An aspartate on a helix of the target, a 4-oxalocrotonate tautomerase family enzyme, sits in the middle of this site, and all three CDR loops of the starting nanobody reach it. None of these binders has been made or tested, so every structure and binding effect is a computed prediction.

Target sequence: MPHIVVHVSGQSDPATNRRIVDSVAQLTQSVLGKKLPVIAITLQHIPHDLWFIGGQPLSELGKNAFHLDISVTDETNTKAEKARFIREIYASFQQILGELHECSYVHVIDARAAAYGYGGATQEYRHQKAGL

Starting nanobody: EVQLVESGGGLVQPGGSLRLSCAASGFDISTYWMSWVRQAPGKGLEWIGVIYLFGSTEYNPSLKSLVTISRDNSKNTLYLQMNSLRAEDTATYYCARNLVGSAAPDIGAFDIWGQGTTVTVSS

This is the structural model for those sequences.
Amino acid sequence: MPHIVVHVSGQSDPATNRRIVDSVAQLTQSVLGKKLPVIAITLQHIPHDLWFIGGQPLSELGKNAFHLDISVTDETNTKAEKARFIREIYASFQQILGELHECSYVHVIDARAAAYGYGGATQEYRHQKAGL
Amino acid sequence: EVQLVESGGGLVQPGGSLRLSCAASGFDISTYWMSWVRQAPGKGLEWIGVIYLFGSTEYNPSLKSLVTISRDNSKNTLYLQMNSLRAEDTATYYCARNLVGSAAPDIGAFDIWGQGTTVTVSS
């Protein structure tokens, strides 16, 4: 089940945070087929003067940026689904933030089922318990 | 085919309560933002409120004390509870689907609308 870490340039804003969290969750469900109730998202806001791309801070570039890491159980998503997720997440952040630097990264991390879990159980255990 | 169908409108006395329903088909309401909007006779559209993806709500500040939005995901149905109704609450009430990630009160970002149900508040 997906564990998602999002870094966003700028200050925390409740309305913007709602837009980010719900957009990321919707795309994780619609593109990667994950269940909404178990999607865990953390947001971290980093000031523009502390975020460097090509050696320049975002404050000088006049840009926004994000970084999104998502952990999924290996063999549960195809390369086509991952490519679509990367594309659509980027488009969503461009709409929400505007002035998006192209070096905003989406990392889809395939986690081994025996080494990944939530609620104290591995994804391997959950797979075997379901008789799959 | 995506549809929203409102029901539960009608005539109600001042001070009364009414619950409107919005049945959705062709998509899962739990995966979208859903809003209620109203239009009083001869007036523009007024956003009432939204239910977000995970069930939290936000309301038009001028209506916040009068309304509650909820949903039943098992019935794919959105609700609007209205209390202490006044003559000025006479309107056609619409449910609408919001694009997730848009600004919540931005009615221009609503992509699917119901036909509306009419509420008349009169003594």

Numbering runs sequentially along each chain, not by an antibody scheme. The aspartate is target Asp22, flanked on its helix by Arg18, Arg19 and Gln26. Swaps are always in the binder, and each variant is compared with the reference, meaning the best design so far.

## Variant 1: positions 56 and 100

In p.Ser56Arg/p.Val100Ala, the outgoing CDR2 serine hydrogen-bonds to target Arg18, and the CDR3 valine rests against Asp22 and Gln26. The pair is predicted to hurt binding badly. No reliable bound arrangement emerges. An arginine facing Arg18 could be repelled, and alanine covers less surface, but the effects can't be separated.

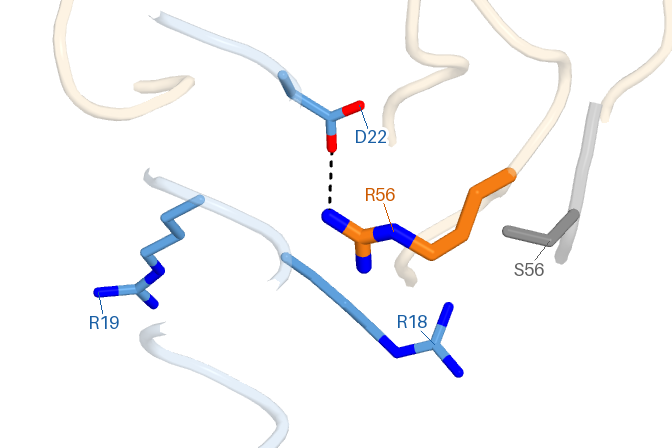
The p.Ser56Arg swap, with the old side chain gray, the new one orange, and target Arg18, Arg19 and Asp22 blue. In every panel, a dashed line is a polar contact in that particular model; only those that persist from model to model count as bonds in the text.

## Variant 2: position 33

The p.Trp33Phe swap replaces a CDR1 tryptophan that lies against target Arg18, Arg19 and Asp22 and hydrogen-bonds to the aspartate. This binder outperforms the reference in predicted binding and takes its place.

The nanobody shifts, putting Phe33 against target Asp22, Ser23 and Gln26. Asp22 gains a contact with binder Tyr52 and a hydrogen bond to the Phe54 backbone, while losing its packing with Leu53 and Val100. Binder Ser56 now touches Arg18 without hydrogen-bonding. The smaller ring probably lets the loops settle better along the helix.

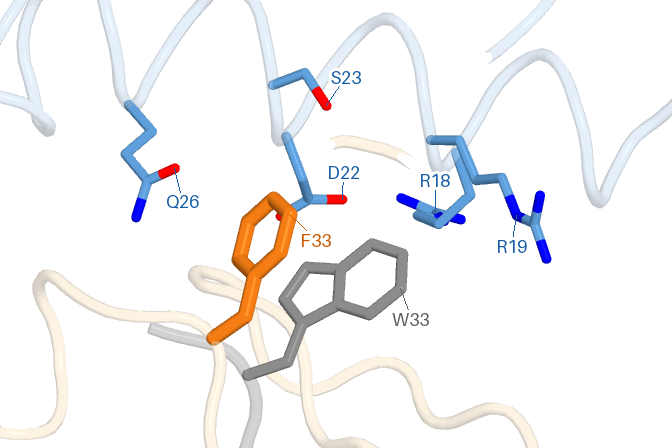
The p.Trp33Phe swap beside target Arg18, Arg19, Asp22, Ser23 and Gln26.

## Variant 3: positions 33 and 52 to 54

Every residue replaced in p.Phe33Lys/p.Tyr52Lys/p.Leu53Arg/p.Phe54Ile contacts target Asp22, and the leucine also reaches Ala25, Gln26 and Leu36. The swaps leave the modelled hold far looser, with no trustworthy placement. Positive charge near an aspartate sounds attractive, but it may cost too much nonpolar packing, and the target's own arginines are close by.

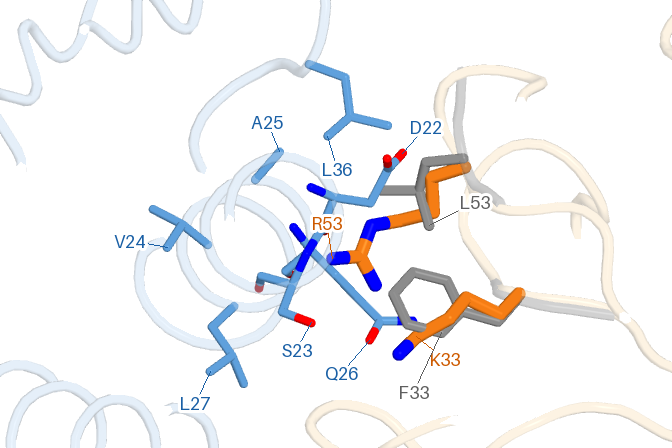
The p.Leu53Arg and p.Phe33Lys swaps laid onto the reference pose, with target Asp22, Ser23, Ala25, Gln26 and Leu36.

## Variant 4: position 31

In p.Thr31Met, the original CDR1 threonine touches target Leu36 and hydrogen-bonds to Gln26 through its backbone. The swap looks binding-neutral in the model, so threonine stays. Met31 leans on target Gln29 instead, apparently an even trade.

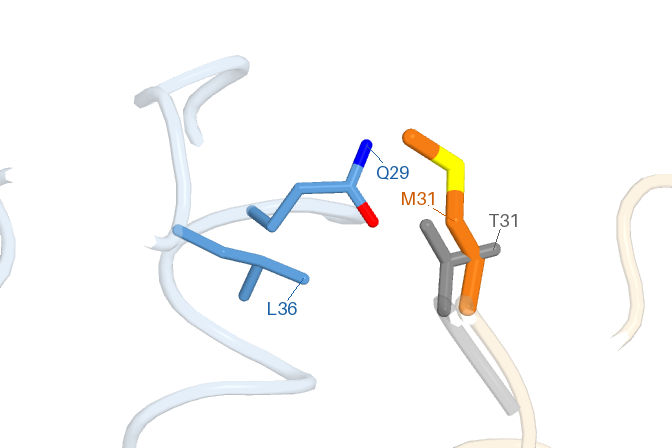
The p.Thr31Met swap with target Gln29 and Leu36.

## Variant 5: position 52 and CDR3

Next is p.Tyr52Leu/p.Asn98His/p.Val100Pro/p.Ala103Phe. The tyrosine touches target Asp22, the valine touches Gln26, and the asparagine has no steady partner. The alanine sits against Ser92, Gln95 and Ile96, with a backbone hydrogen bond to Gln95. This binder beats the reference in computed binding, and all four swaps carry forward.

Phe103 keeps that bond and spans target Arg19, Ser23 and Ile96. Leu52 stays on Asp22, Pro100 only grazes the target, and His98 makes no lasting contact. Binder Leu53 and Phe54 gain packing against Asp22, and the Gly101 backbone bonds to Gln26. A ring bridging two helical stretches is a plausible benefit, though this variant can't assign credit.

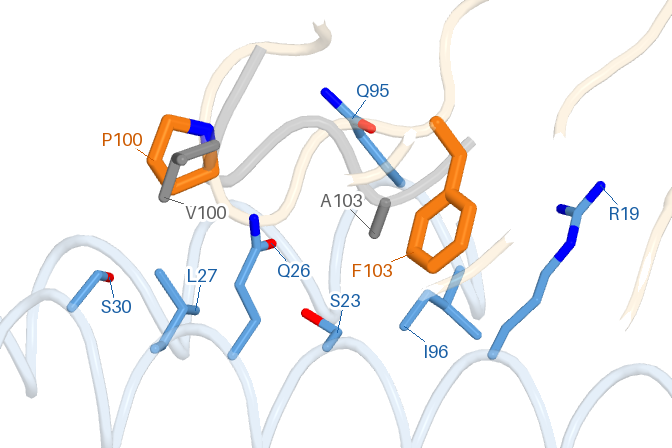
The p.Ala103Phe and p.Val100Pro swaps with target Arg19, Ser23, Gln26, Gln95 and Ile96.

## Variant 6: position 31 in a new background

Here p.Thr31Met returns, with the threonine now touching target Gln29 and still backbone-bonded to Gln26. It leaves the predicted hold about as it was and isn't kept. Methionine preserves both contacts and adds Leu36, which seems to be worth little.

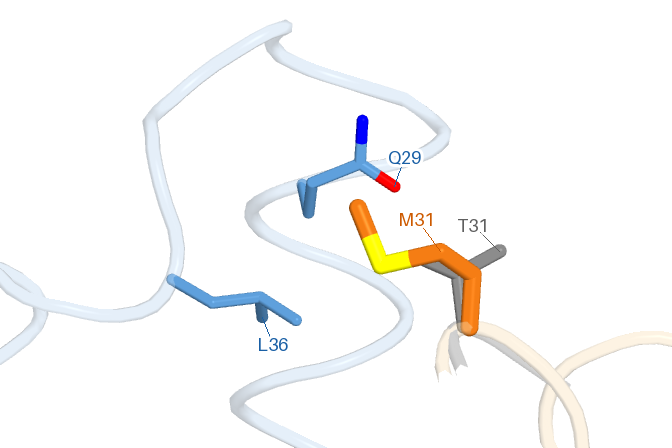
The p.Thr31Met swap near target Gln29 and Leu36.

## Variant 7: positions 31 and 109

In p.Thr31Met/p.Ala109Gly, the same threonine on target Gln26 and Gln29 changes along with a CDR3 alanine that has no steady target contact. The pair is predicted to help binding and becomes the reference.

Met31 keeps the threonine's partners and Gly109 gains none, so contacts don't explain the result. Since methionine alone is neutral, glycine appears to make the difference, at least alongside Met31, perhaps by relaxing the loop.

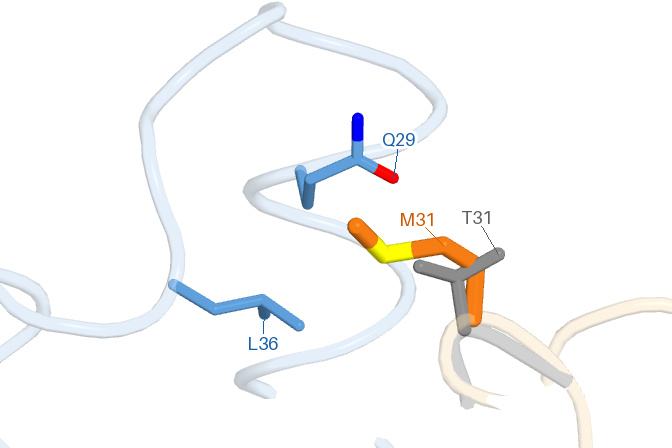
The p.Thr31Met swap in this pair, with target Gln29 and Leu36.

## Variant 8: position 104

The p.Ala104Gly swap removes a methyl group from a CDR3 residue that only brushes target Gln95. This binder falls short of the reference in predicted binding. Glycine still brushes Gln95, but binder Ser102 loses its hydrogen bond to that residue, and Phe103 leaves target Ser23. The alanine may help hold its neighbours in position.

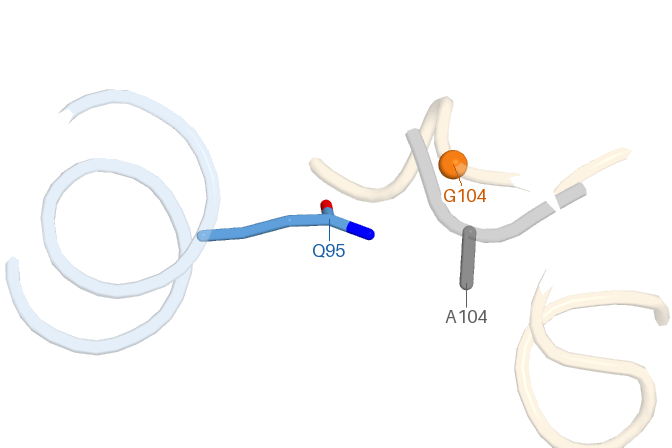
The p.Ala104Gly swap beside target Gln95.

## Variant 9: position 53

In p.Leu53Tyr, the outgoing leucine nestles among target Asp22, Ala25, Gln26 and Leu36, its backbone bonded to Asp22. The swap loosens the computed hold. Yet tyrosine keeps all those contacts and adds a hydrogen bond to Gln29, while binder Phe54 gains target Val21. The contacts don't account for the loss; crowding or the cost of stripping water from the hydroxyl might.

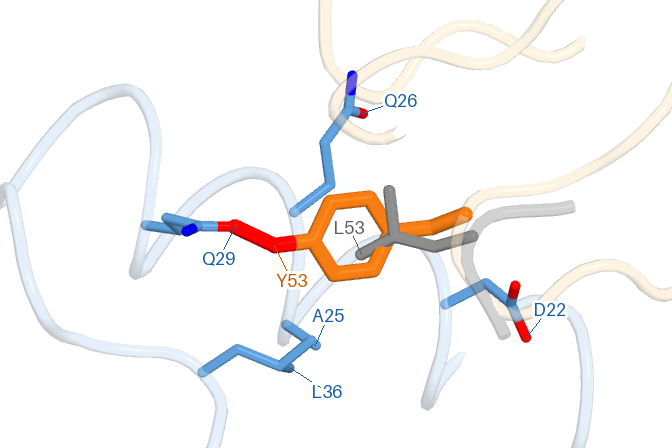
The p.Leu53Tyr swap with target Asp22, Ala25, Gln26, Gln29 and Leu36.

## Variant 10: position 52

The p.Leu52Tyr swap restores the starting residue where leucine touches target Asp22. It is predicted to hurt binding severely. Tyrosine still reaches Asp22, but binder Leu53 loses its packing against Asp22 and Ala25, and Ser102 its bond to target Gln95. This isolates one swap from variant 5: leucine matters in the present design, probably because a ring displaces its neighbours.

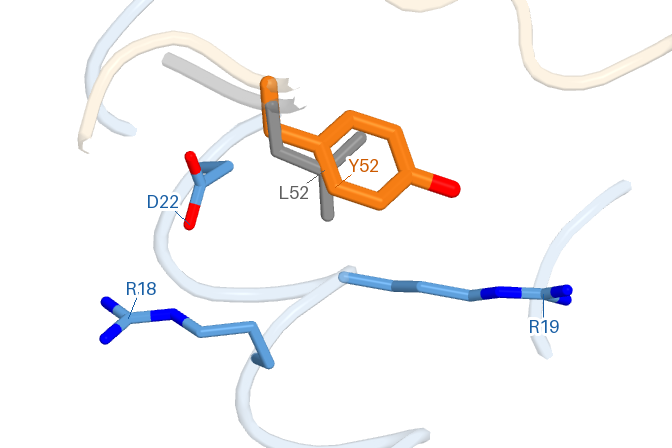
The p.Leu52Tyr swap with target Arg18, Arg19 and Asp22.

## Variant 11: positions 33 and 102

In p.Phe33Tyr/p.Ser102Gly, the original ring covers target Asp22, Ser23 and Gln26, and the serine hydrogen-bonds to Gln95. This binder trails the reference by a wide margin in modelled binding, and its position is uncertain. The added hydroxyl may not fit against the helix, or losing the serine may unsettle CDR3.

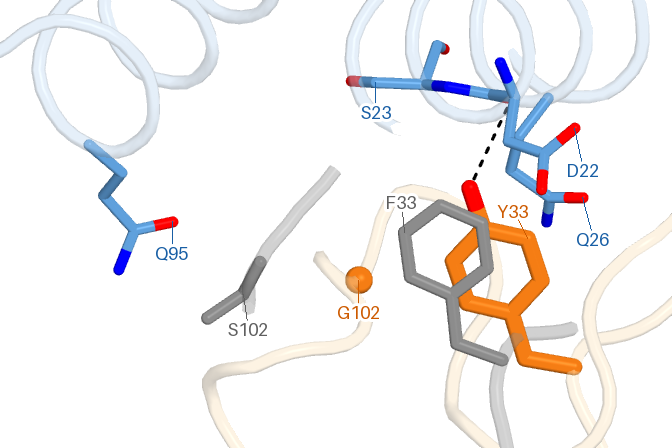
The p.Phe33Tyr/p.Ser102Gly swaps with target Asp22, Ser23, Gln26 and Gln95.

## Variant 12: all three loops

The p.Phe33Tyr/p.Phe54Leu/p.Phe103Arg/p.Ala104Val set alters both rings on target Asp22, the ring spanning Arg19, Ser23 and Ile96, and the alanine near Gln95. It leaves the expected hold far weaker, with no dependable complex to inspect. Arginine near target Arg19 is one suspect, and Tyr33, shared with variant 11, is another.

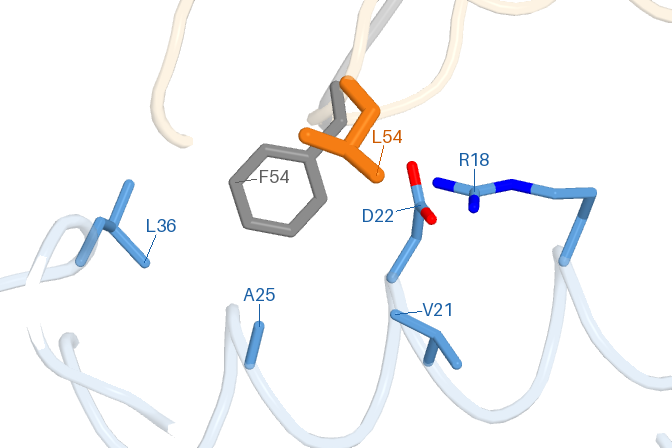
The p.Phe54Leu swap laid onto the reference pose, with target Arg18, Val21, Asp22, Ala25 and Leu36.

## Variant 13: positions 104 and 107

In p.Ala104Gly/p.Ile107Leu, the alanine skims target Gln95 and the isoleucine has no regular target partner. The prediction is a large loss of binding. Neither replacement gains a contact, and binder Ser102 and Phe103 lose the same ones as in variant 8. The steeper drop suggests an added cost from Leu107, possibly in loop shape, that the contacts don't reveal.

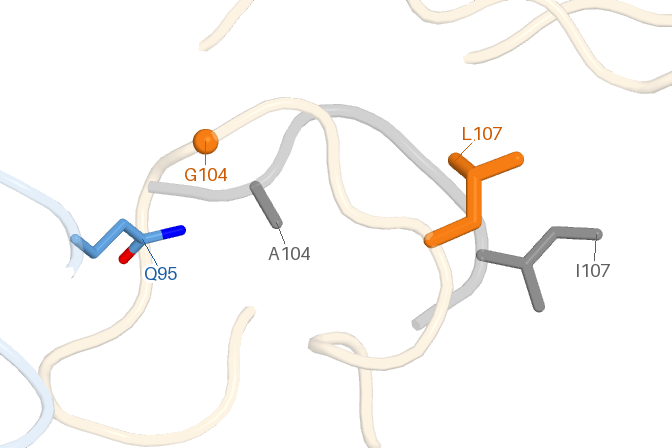
The p.Ala104Gly/p.Ile107Leu swaps with target Gln95.

## Variant 14: positions 52 and 54

Both residues replaced in p.Leu52Val/p.Phe54Tyr lie against target Asp22, and the phenylalanine also meets Ala25. This binder falls far behind the reference in predicted binding.

Val52 still touches Asp22. Tyr54 keeps the backbone bond to Asp22 but trades packing there for Val21. Binder Leu53 loses packing against Asp22 and Ala25, and Phe103 leaves Ser23. Either swap could be unseating CDR2.

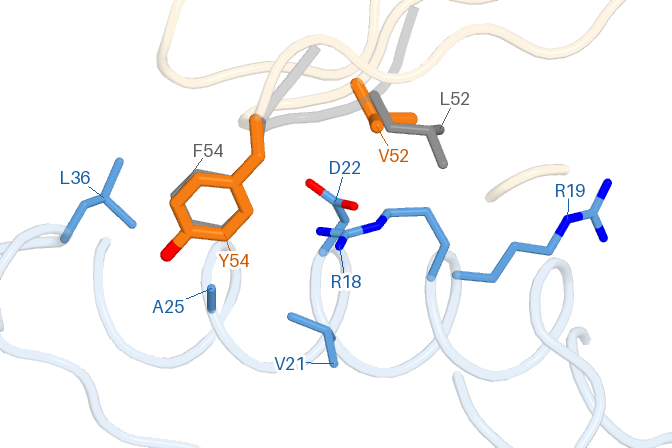
The p.Leu52Val/p.Phe54Tyr swaps with target Arg18, Arg19, Val21, Asp22, Ala25 and Leu36.

## Variant 15: positions 53 and 101

In p.Leu53Arg/p.Gly101Tyr, the leucine contacts target Asp22, Ala25, Gln26 and Leu36, while the glycine backbone bonds to Gln26 and Ser92. The modelled hold becomes far looser, and no clear binding mode emerges. Arginine likely suits the nonpolar Ala25 and Leu36 poorly, and tyrosine may not fit where glycine does.

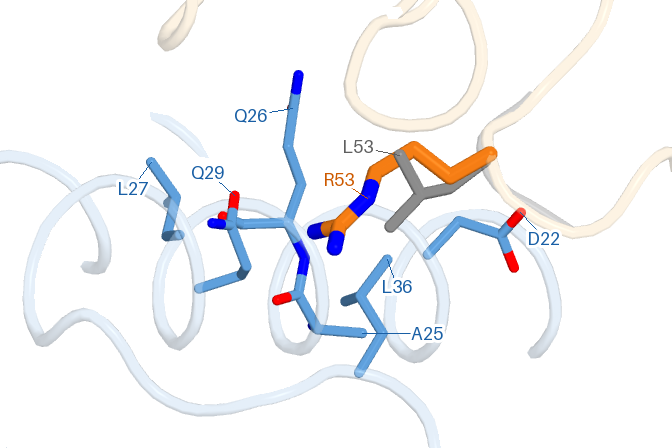
The p.Leu53Arg swap laid onto the reference pose, with target Asp22, Ala25, Gln26 and Leu36.

## Variant 16: positions 101 and 103

The p.Gly101Asn/p.Phe103Tyr pair changes that same glycine and the ring on target Arg19, Ser23 and Ile96. It is predicted to hurt binding greatly.

Asn101 loses the backbone bonds and only grazes target Glu88 and Gln95. Tyr103 hydrogen-bonds to Arg19 and stays bonded to Gln95, but gives up Ser23 and Ile96. Binder Met31 and Ser102 lose their hydrogen bonds, and Phe33 loses target Ser23. Extra bulk or polarity may be pushing CDR3 out of place.

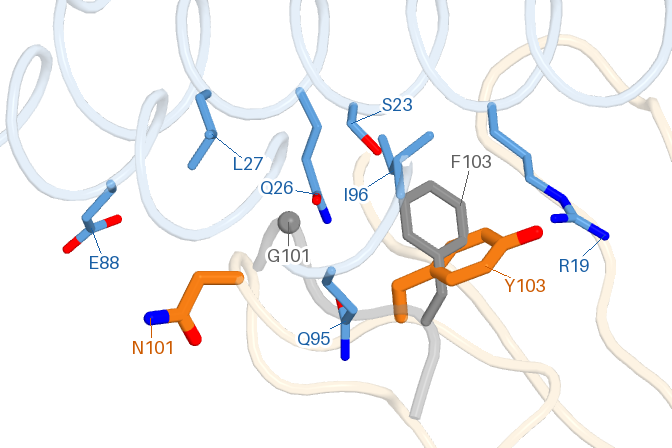
The p.Gly101Asn/p.Phe103Tyr swaps with target Arg19, Ser23, Gln26, Glu88, Gln95 and Ile96.

## What this target wants

The best design is variant 7, predicted to bind far better than the start. It carries p.Thr31Met/p.Trp33Phe/p.Tyr52Leu/p.Asn98His/p.Val100Pro/p.Ala103Phe/p.Ala109Gly.

Final sequence: EVQLVESGGGLVQPGGSLRLSCAASGFDISMYFMSWVRQAPGKGLEWIGVILLFGSTEYNPSLKSLVTISRDNSKNTLYLQMNSLRAEDTATYYCARHLPGSFAPDIGGFDIWGQGTTVTVSS

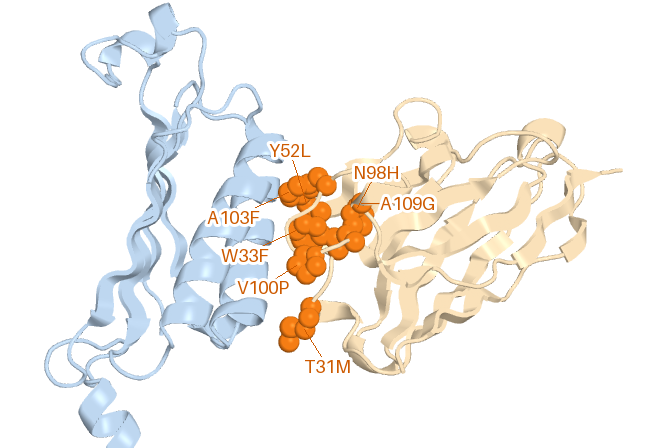
The whole final complex, with the target pale blue, the binder pale orange, and side chains that differ from the start as orange spheres.

The predictions favor surrounding target Asp22 with nonpolar side chains and meeting its polar needs with backbone hydrogen bonds. Binder Phe33, Leu52, Leu53 and Phe54 supply the packing, and the last two supply the bonds. Single swaps support phenylalanine over tryptophan at 33 and leucine over tyrosine at 52 and 53. Around this core, binder Ser56 bonds to target Arg18, Glu58 forms a salt bridge with Arg19, and the backbone at 31 bonds to Gln26, with threonine or methionine serving about equally.

In CDR3, the favored arrangement ties the two helical stretches together: tiny Gly101 bonded to target Gln26 and Ser92, polar Ser102 on Gln95, and aromatic Phe103 across Arg19, Ser23 and Ile96. Binder Ala104, Gly109 and probably Ile107 are preferred despite little or no target contact.

The predictions argue against tyrosine at 52 or 53 and glycine at 104. They also disfavor new lysines or arginines at the interface and hydroxyls on its phenylalanines, though those changes only appear in combination with other swaps.